Student: The target is the RVT_3 domain-containing protein from Cephalotus follicularis, possibly just one domain of it: MPGEGKLNYDGAVYRNGSCSEAGWVFRDCEDVFIAATNLRIVPQKDPPTTEALAIYYGILRGKRRGYHCLIVESDAWVIVEAIKNSDPCAAAYGNIIDDIRELKMEFEICVFRYISKEDNNLAHITTSFVKESIVE

The starting design is an 84-residue minibinder: LNEERELEIAIEDGKIIFTVTSDETIALSFDVKEGTMYLIKPNGEEIELTKEQIEEFKRKLREILESGGIDFSILIDFIVSLAQ

Where does it sit?

Tutor: Its first strand lies along the target strand from Ile34 to Arg40, with glutamates reaching toward target Arg61 and Arg65. Its nonpolar side chains cover the target's C-terminal helix and tail, from Leu122 to Val135. All structures here are modeled, so every effect on binding is a prediction, not a measurement.

Student: What does L61M do?

Tutor: It is predicted to improve binding and becomes the parent sequence, the best design so far, against which we compare. In the binder's first helix, Leu61 rests against target Ile134 and Val135, whereas methionine meets Val130. Its flexibility may suit that nonpolar surface. Binder Ile11 also gains a backbone hydrogen bond with target Ile34.

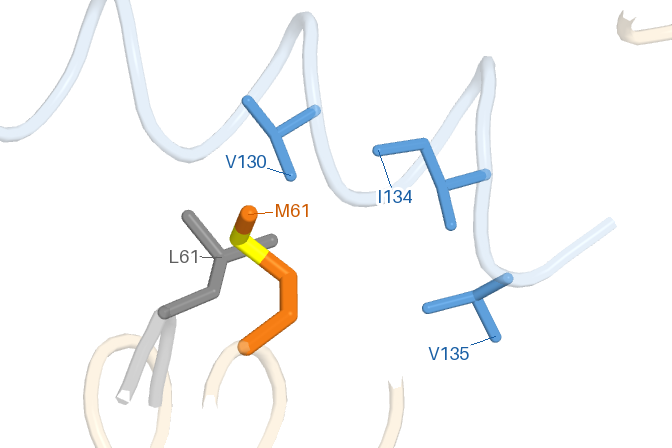
L61M beside target Val130, Ile134 and Val135, with the old side chain gray, the new one orange and target residues blue. These views use one predicted model apiece and draw its polar contacts as dashes; the description keeps to bonds found in a majority of the models.

Student: And I9L, in the first strand?

Tutor: It ranks worse. Binder Ile9 pairs its backbone with target Ala36, but with leucine no reliable pose emerges. Isoleucine's beta-branched side chain favors strands, which may support that pairing.

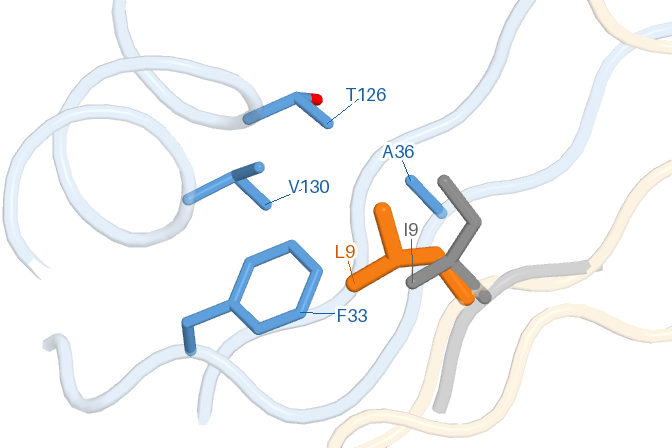
I9L with target Phe33, Ala36, Thr126 and Val130.

Student: What about I9R?

Tutor: That ranks far worse, again with no dependable pose. Arginine also lacks the branch, and may bring charge into nonpolar surroundings. Ile9 stays.

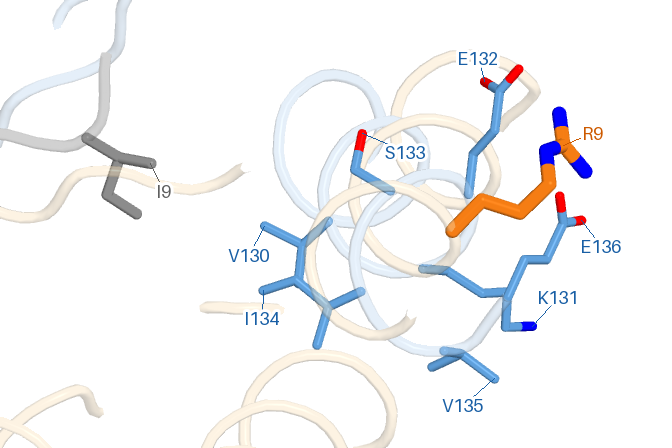
I9R laid onto the earlier design's pose, with target residues Val130 through Glu136.

Student: Next door, A10T?

Tutor: It is predicted to be tolerated, without benefit, so the parent sequence stands. Both residues touch target Ala35. Small gains elsewhere accompany the loss of binder Ile11's backbone hydrogen bond.

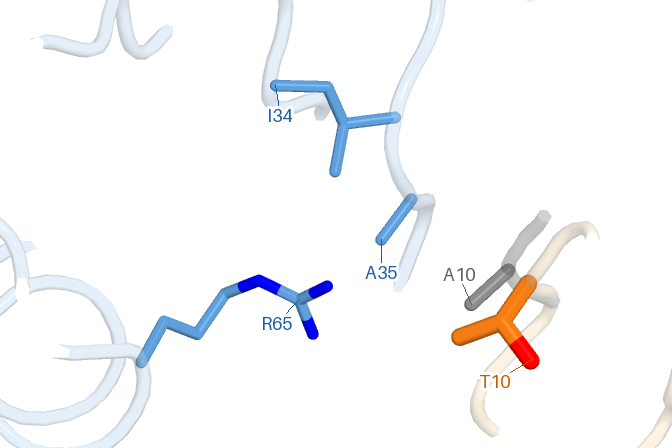
A10T with target Ile34, Ala35 and Arg65.

Student: How does L65T fare?

Tutor: It ranks about the same and is not kept. This helix position retains target Thr127 but releases Val130, suggesting that leucine's bulk is dispensable.

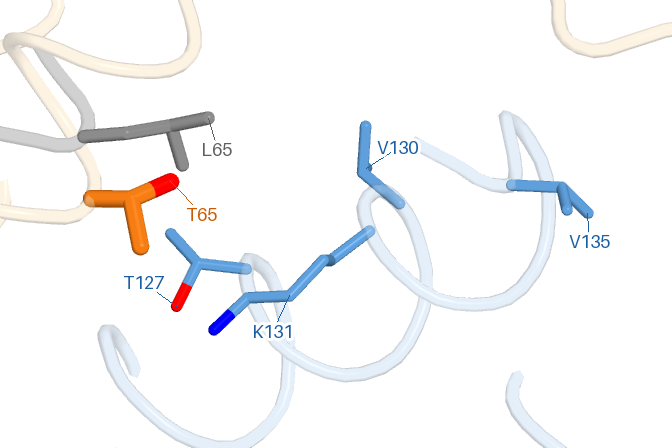
L65T with target Thr127, Val130 and Lys131.

Student: And I70Y?

Tutor: Predicted affinity is essentially unchanged, so isoleucine remains. Binder Ile70, in a loop, only grazes target Ala123. Tyrosine leans on it more fully, to no evident advantage.

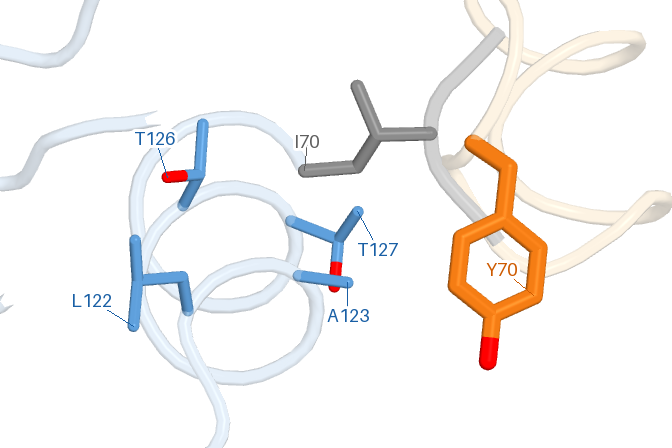
I70Y with target Leu122, Ala123 and Thr126.

Student: What happens with L65E?

Tutor: It comes out ahead in the prediction and becomes the parent sequence. Like threonine, glutamate keeps target Thr127 and gives up Val130, but it adds a salt bridge with target Lys131. That charge pairing plausibly makes the difference, though other contacts shift too: binder Phe18 now meets target Val130.

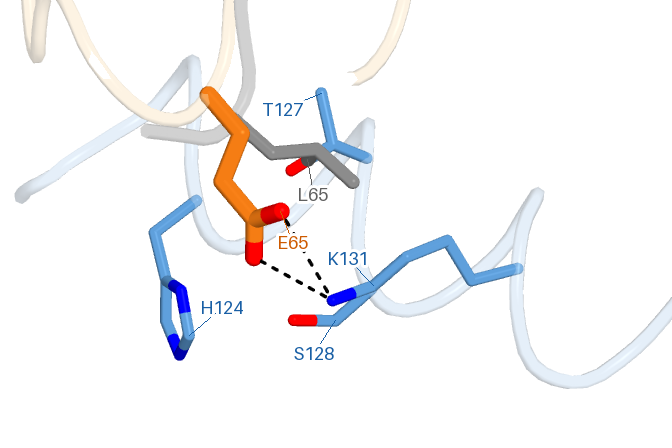
L65E with target His124, Thr127 and Lys131, the old binder laid onto the new pose.

Student: And G68R?

Tutor: The ranking hardly moves, and glycine stays. This binder loop position brushes target Asn121 and Ala123, and arginine merely skims Asn121, finding no firm partner.

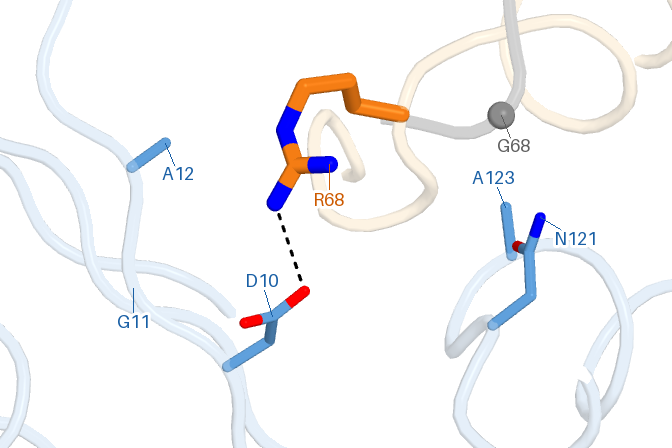
G68R with target Asp10, Asn121 and Ala123.

Student: This round combines N2L, L7Y and D71R. What follows?

Tutor: Together they are predicted to be highly damaging, and are dropped. In the parent sequence, binder Asn2 grazes target Val42, Leu7 pairs its backbone with target Asn38, and Asp71 lies against target Tyr14 and Glu21. The variant has no trustworthy pose. Tyrosine might crowd the strand pairing, but no single substitution can be blamed.

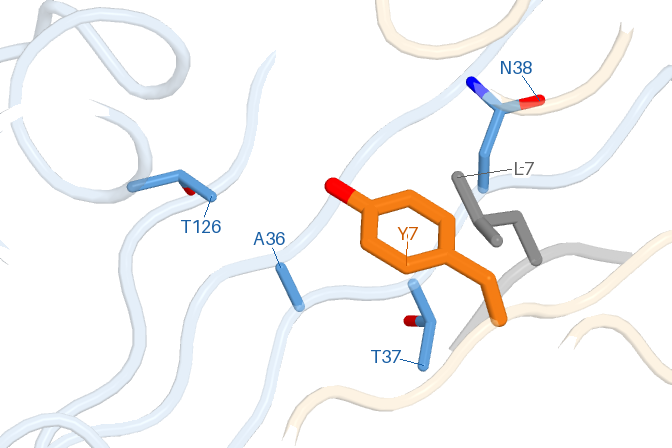
L7Y with target Ala36, Thr37, Asn38 and Thr126.

Student: What about I26V, F30Y and I70L?

Tutor: Predicted affinity increases, and all three enter the parent sequence. Binder position 26 makes no lasting target contact either way, while Tyr30 keeps phenylalanine's contact with target Ile134. Binder Ile70 by now sits against target Asp10, Gly11, Ala12, Glu21, Ala22 and Leu122, with a backbone hydrogen bond to Asn38. Leucine retains all but Ala12. These similar contacts don't explain the gain.

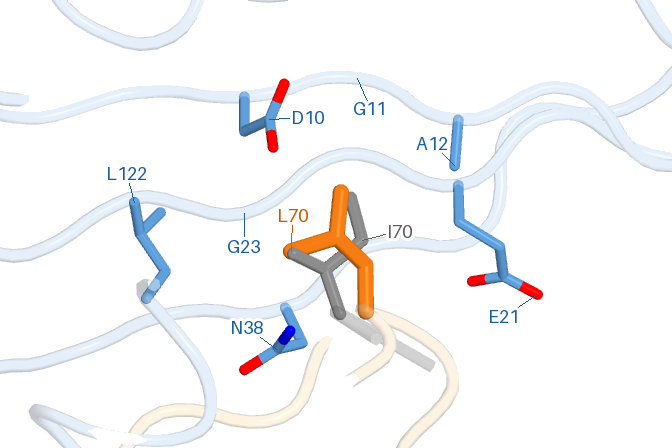
I70L with target Asp10, Gly11, Glu21, Asn38 and Leu122.

Student: And I11P with V32I?

Tutor: The pair is predicted to be advantageous and is carried forward. Binder Pro11 lies against target Phe33 and Phe129, as isoleucine does. In a binder loop, the larger Ile32 settles onto target Ser133, which valine scarcely reaches, and binder Lys58 gains target Ile134. Closer packing or proline's rigidity could help, but their effects aren't separated.

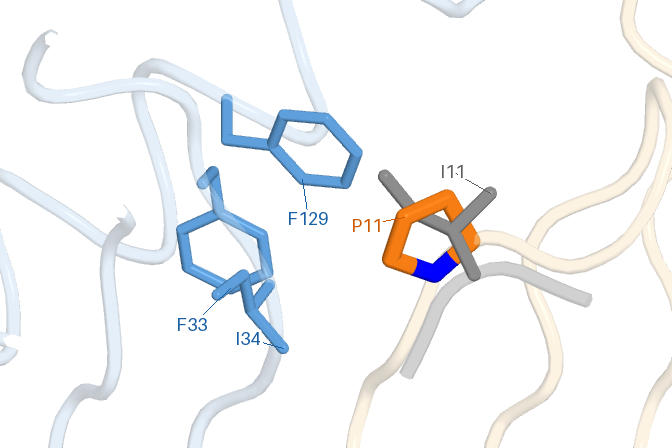
I11P with target Phe33, Ile34 and Phe129.

Student: How do M61L, E65R and L70F do?

Tutor: They fall far behind in the prediction and are discarded. Binder Leu61 keeps target Val130 but loses Thr127, which methionine also touches in this parent sequence. Binder Arg65 hydrogen-bonds to target His124, Thr127 and Ser128, yet puts a positive charge near Lys131 in place of the salt bridge. Binder Phe70 touches more of the target but loses the backbone bond to Asn38. Any of these losses could contribute.

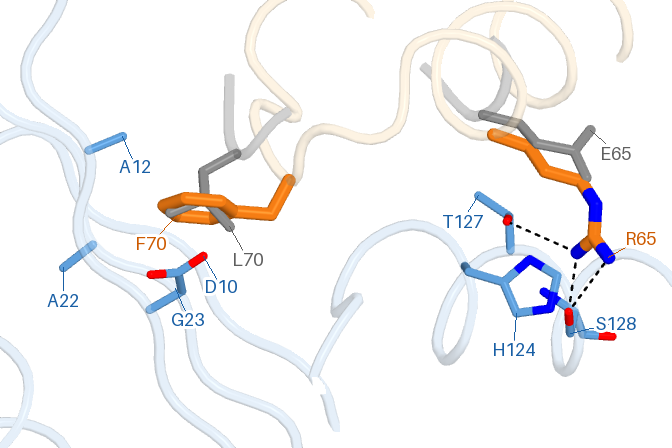
L70F and E65R with target Asp10, Ala22, Gly23, His124, Thr127 and Ser128.

Student: What does N2I do alone?

Tutor: It is predicted to impair binding, so asparagine stays. Both residues only graze target Val42. Binder Lys58 loses target Ile134, but the contacts offer no clear explanation.

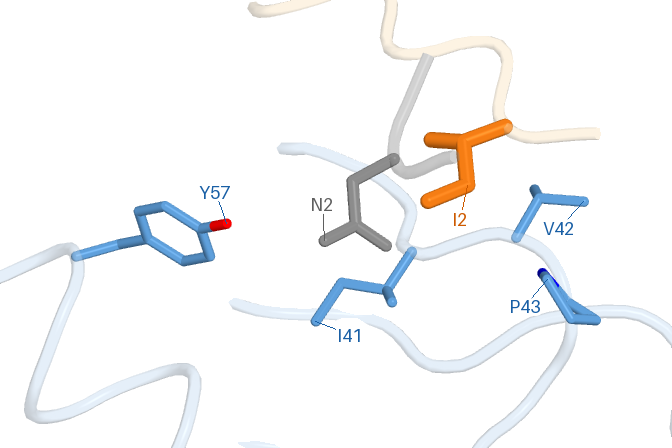
N2I with target Ile41, Val42 and Pro43.

Student: And L1I, L7V and I16A together?

Tutor: Predicted affinity decreases sharply, and none is kept. Binder position 1 moves from brushing target Val42 and Pro43 to resting on Leu53 and Tyr57. Binder Val7 preserves the backbone pairing with target Asn38 and adds packing there. However, binder Ala16 keeps target Phe129 while losing Ser133, and binder Met61 and Ile64 leave target Thr127. Looser packing on the target helix may outweigh the gains.

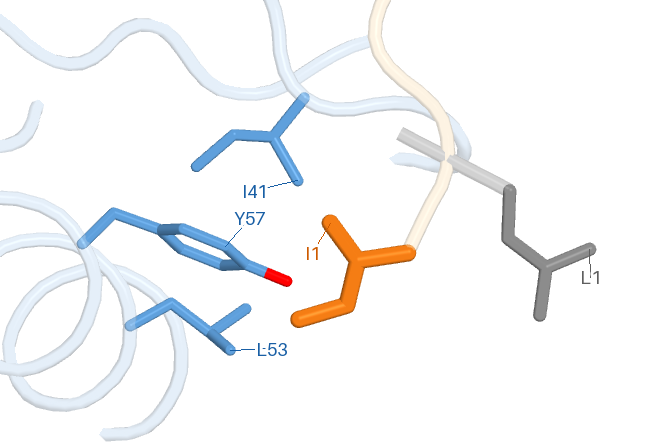
L1I with target Ile41, Leu53 and Tyr57, the old binder laid onto the new pose.

Student: What about D71H with F72T?

Tutor: That ranks far worse, leaving the parent sequence in place. Binder Asp71, despite neighboring the like-charged target Glu21, forms a salt bridge with target Arg40; histidine holds no stable contact. Binder Phe72 covers target Asn38, Ala123 and Thr126, whereas threonine keeps only Asn38 and adds a hydrogen bond to Glu21. Binder Leu70's backbone bond also disappears. The loop seems to lose both charged and nonpolar anchoring.

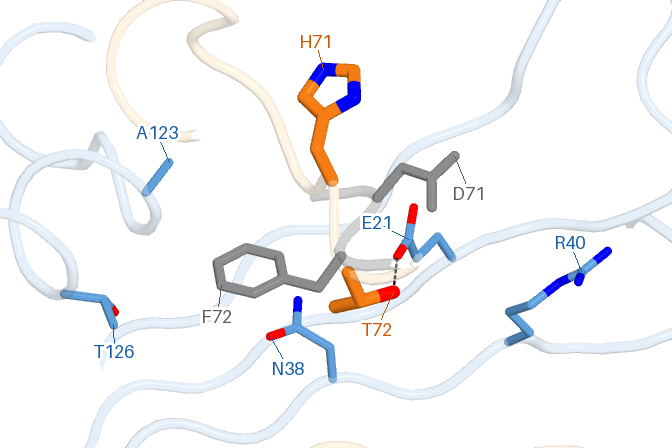
F72T and D71H with target Glu21, Asn38, Arg40, Ala123 and Thr126.

Student: And E6L with S73K?

Tutor: These come out behind in the prediction and are set aside. Binder Leu6 keeps target Thr37 and adds Leu39, but forfeits glutamate's salt bridge with target Arg61, which binder Glu8 picks up. Binder Ser73 hydrogen-bonds to target Arg40, while lysine finds no lasting partner. Both remove groups that suit arginine, a possible reason.

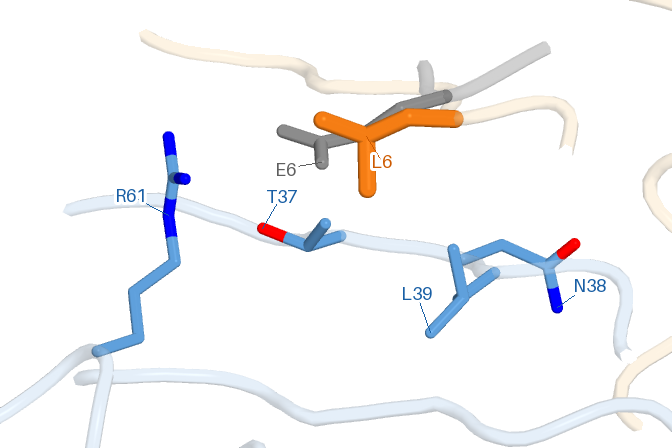
E6L with target Thr37, Asn38, Leu39 and Arg61.

Student: What does E34D change?

Tutor: It is predicted to be neutral and is not adopted. Binder Glu34, in a loop, has no persistent target contact, and aspartate only brushes target Val135.

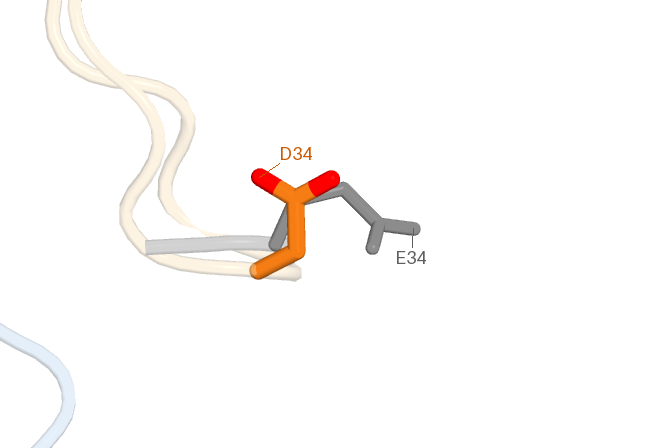
E34D, with no target residue close enough to be drawn.

Student: Which design is best overall?

Tutor: The one carrying I11P, I26V, F30Y, V32I, L61M, L65E and I70L. It ranks far better than the start, with a confidently predicted interface: LNEERELEIAPEDGKIIFTVTSDETVALSYDIKEGTMYLIKPNGEEIELTKEQIEEFKRKMREIEESGGLDFSILIDFIVSLAQ

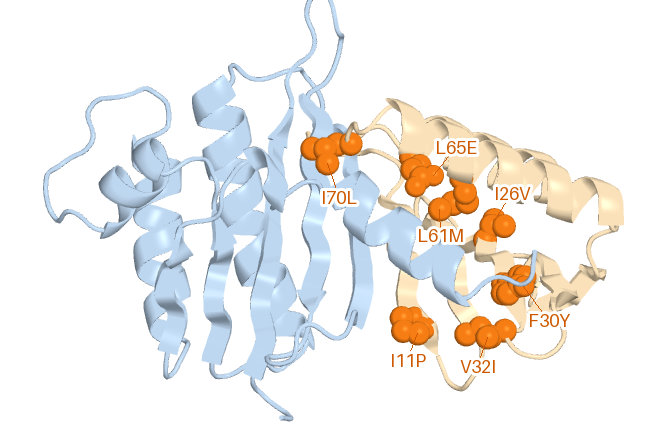
The final complex, target pale blue and binder pale orange, with side chains that differ from the start as orange spheres.

Student: So what does this target want from a binder?

Tutor: The predictions favor a strand whose Leu7 and Ile9 pair with the backbone of target Asn38 and Ala36. They favor nonpolar cover for the target's C-terminal helix and tail: binder Met61 on Thr127 and Val130, Pro11 and Ile16 on Phe129, Tyr30 on Ile134, and Phe72 on Ala123 and Thr126. Binder Leu70 fits beside target Gly11 and Leu122.

Around that core, they favor acidic or hydrogen-bonding partners for the target's positive charges: binder Glu65 for Lys131, Glu6 for Arg61, Glu8 for Arg65, and Asp71 and Ser73 for Arg40.

They disfavor leucine or arginine at binder position 9 and isoleucine at 2. Less certainly, since these substitutions come in groups, they argue against shrinking binder Ile16 or Phe72, or placing positive charges at binder positions 65, 71 and 73.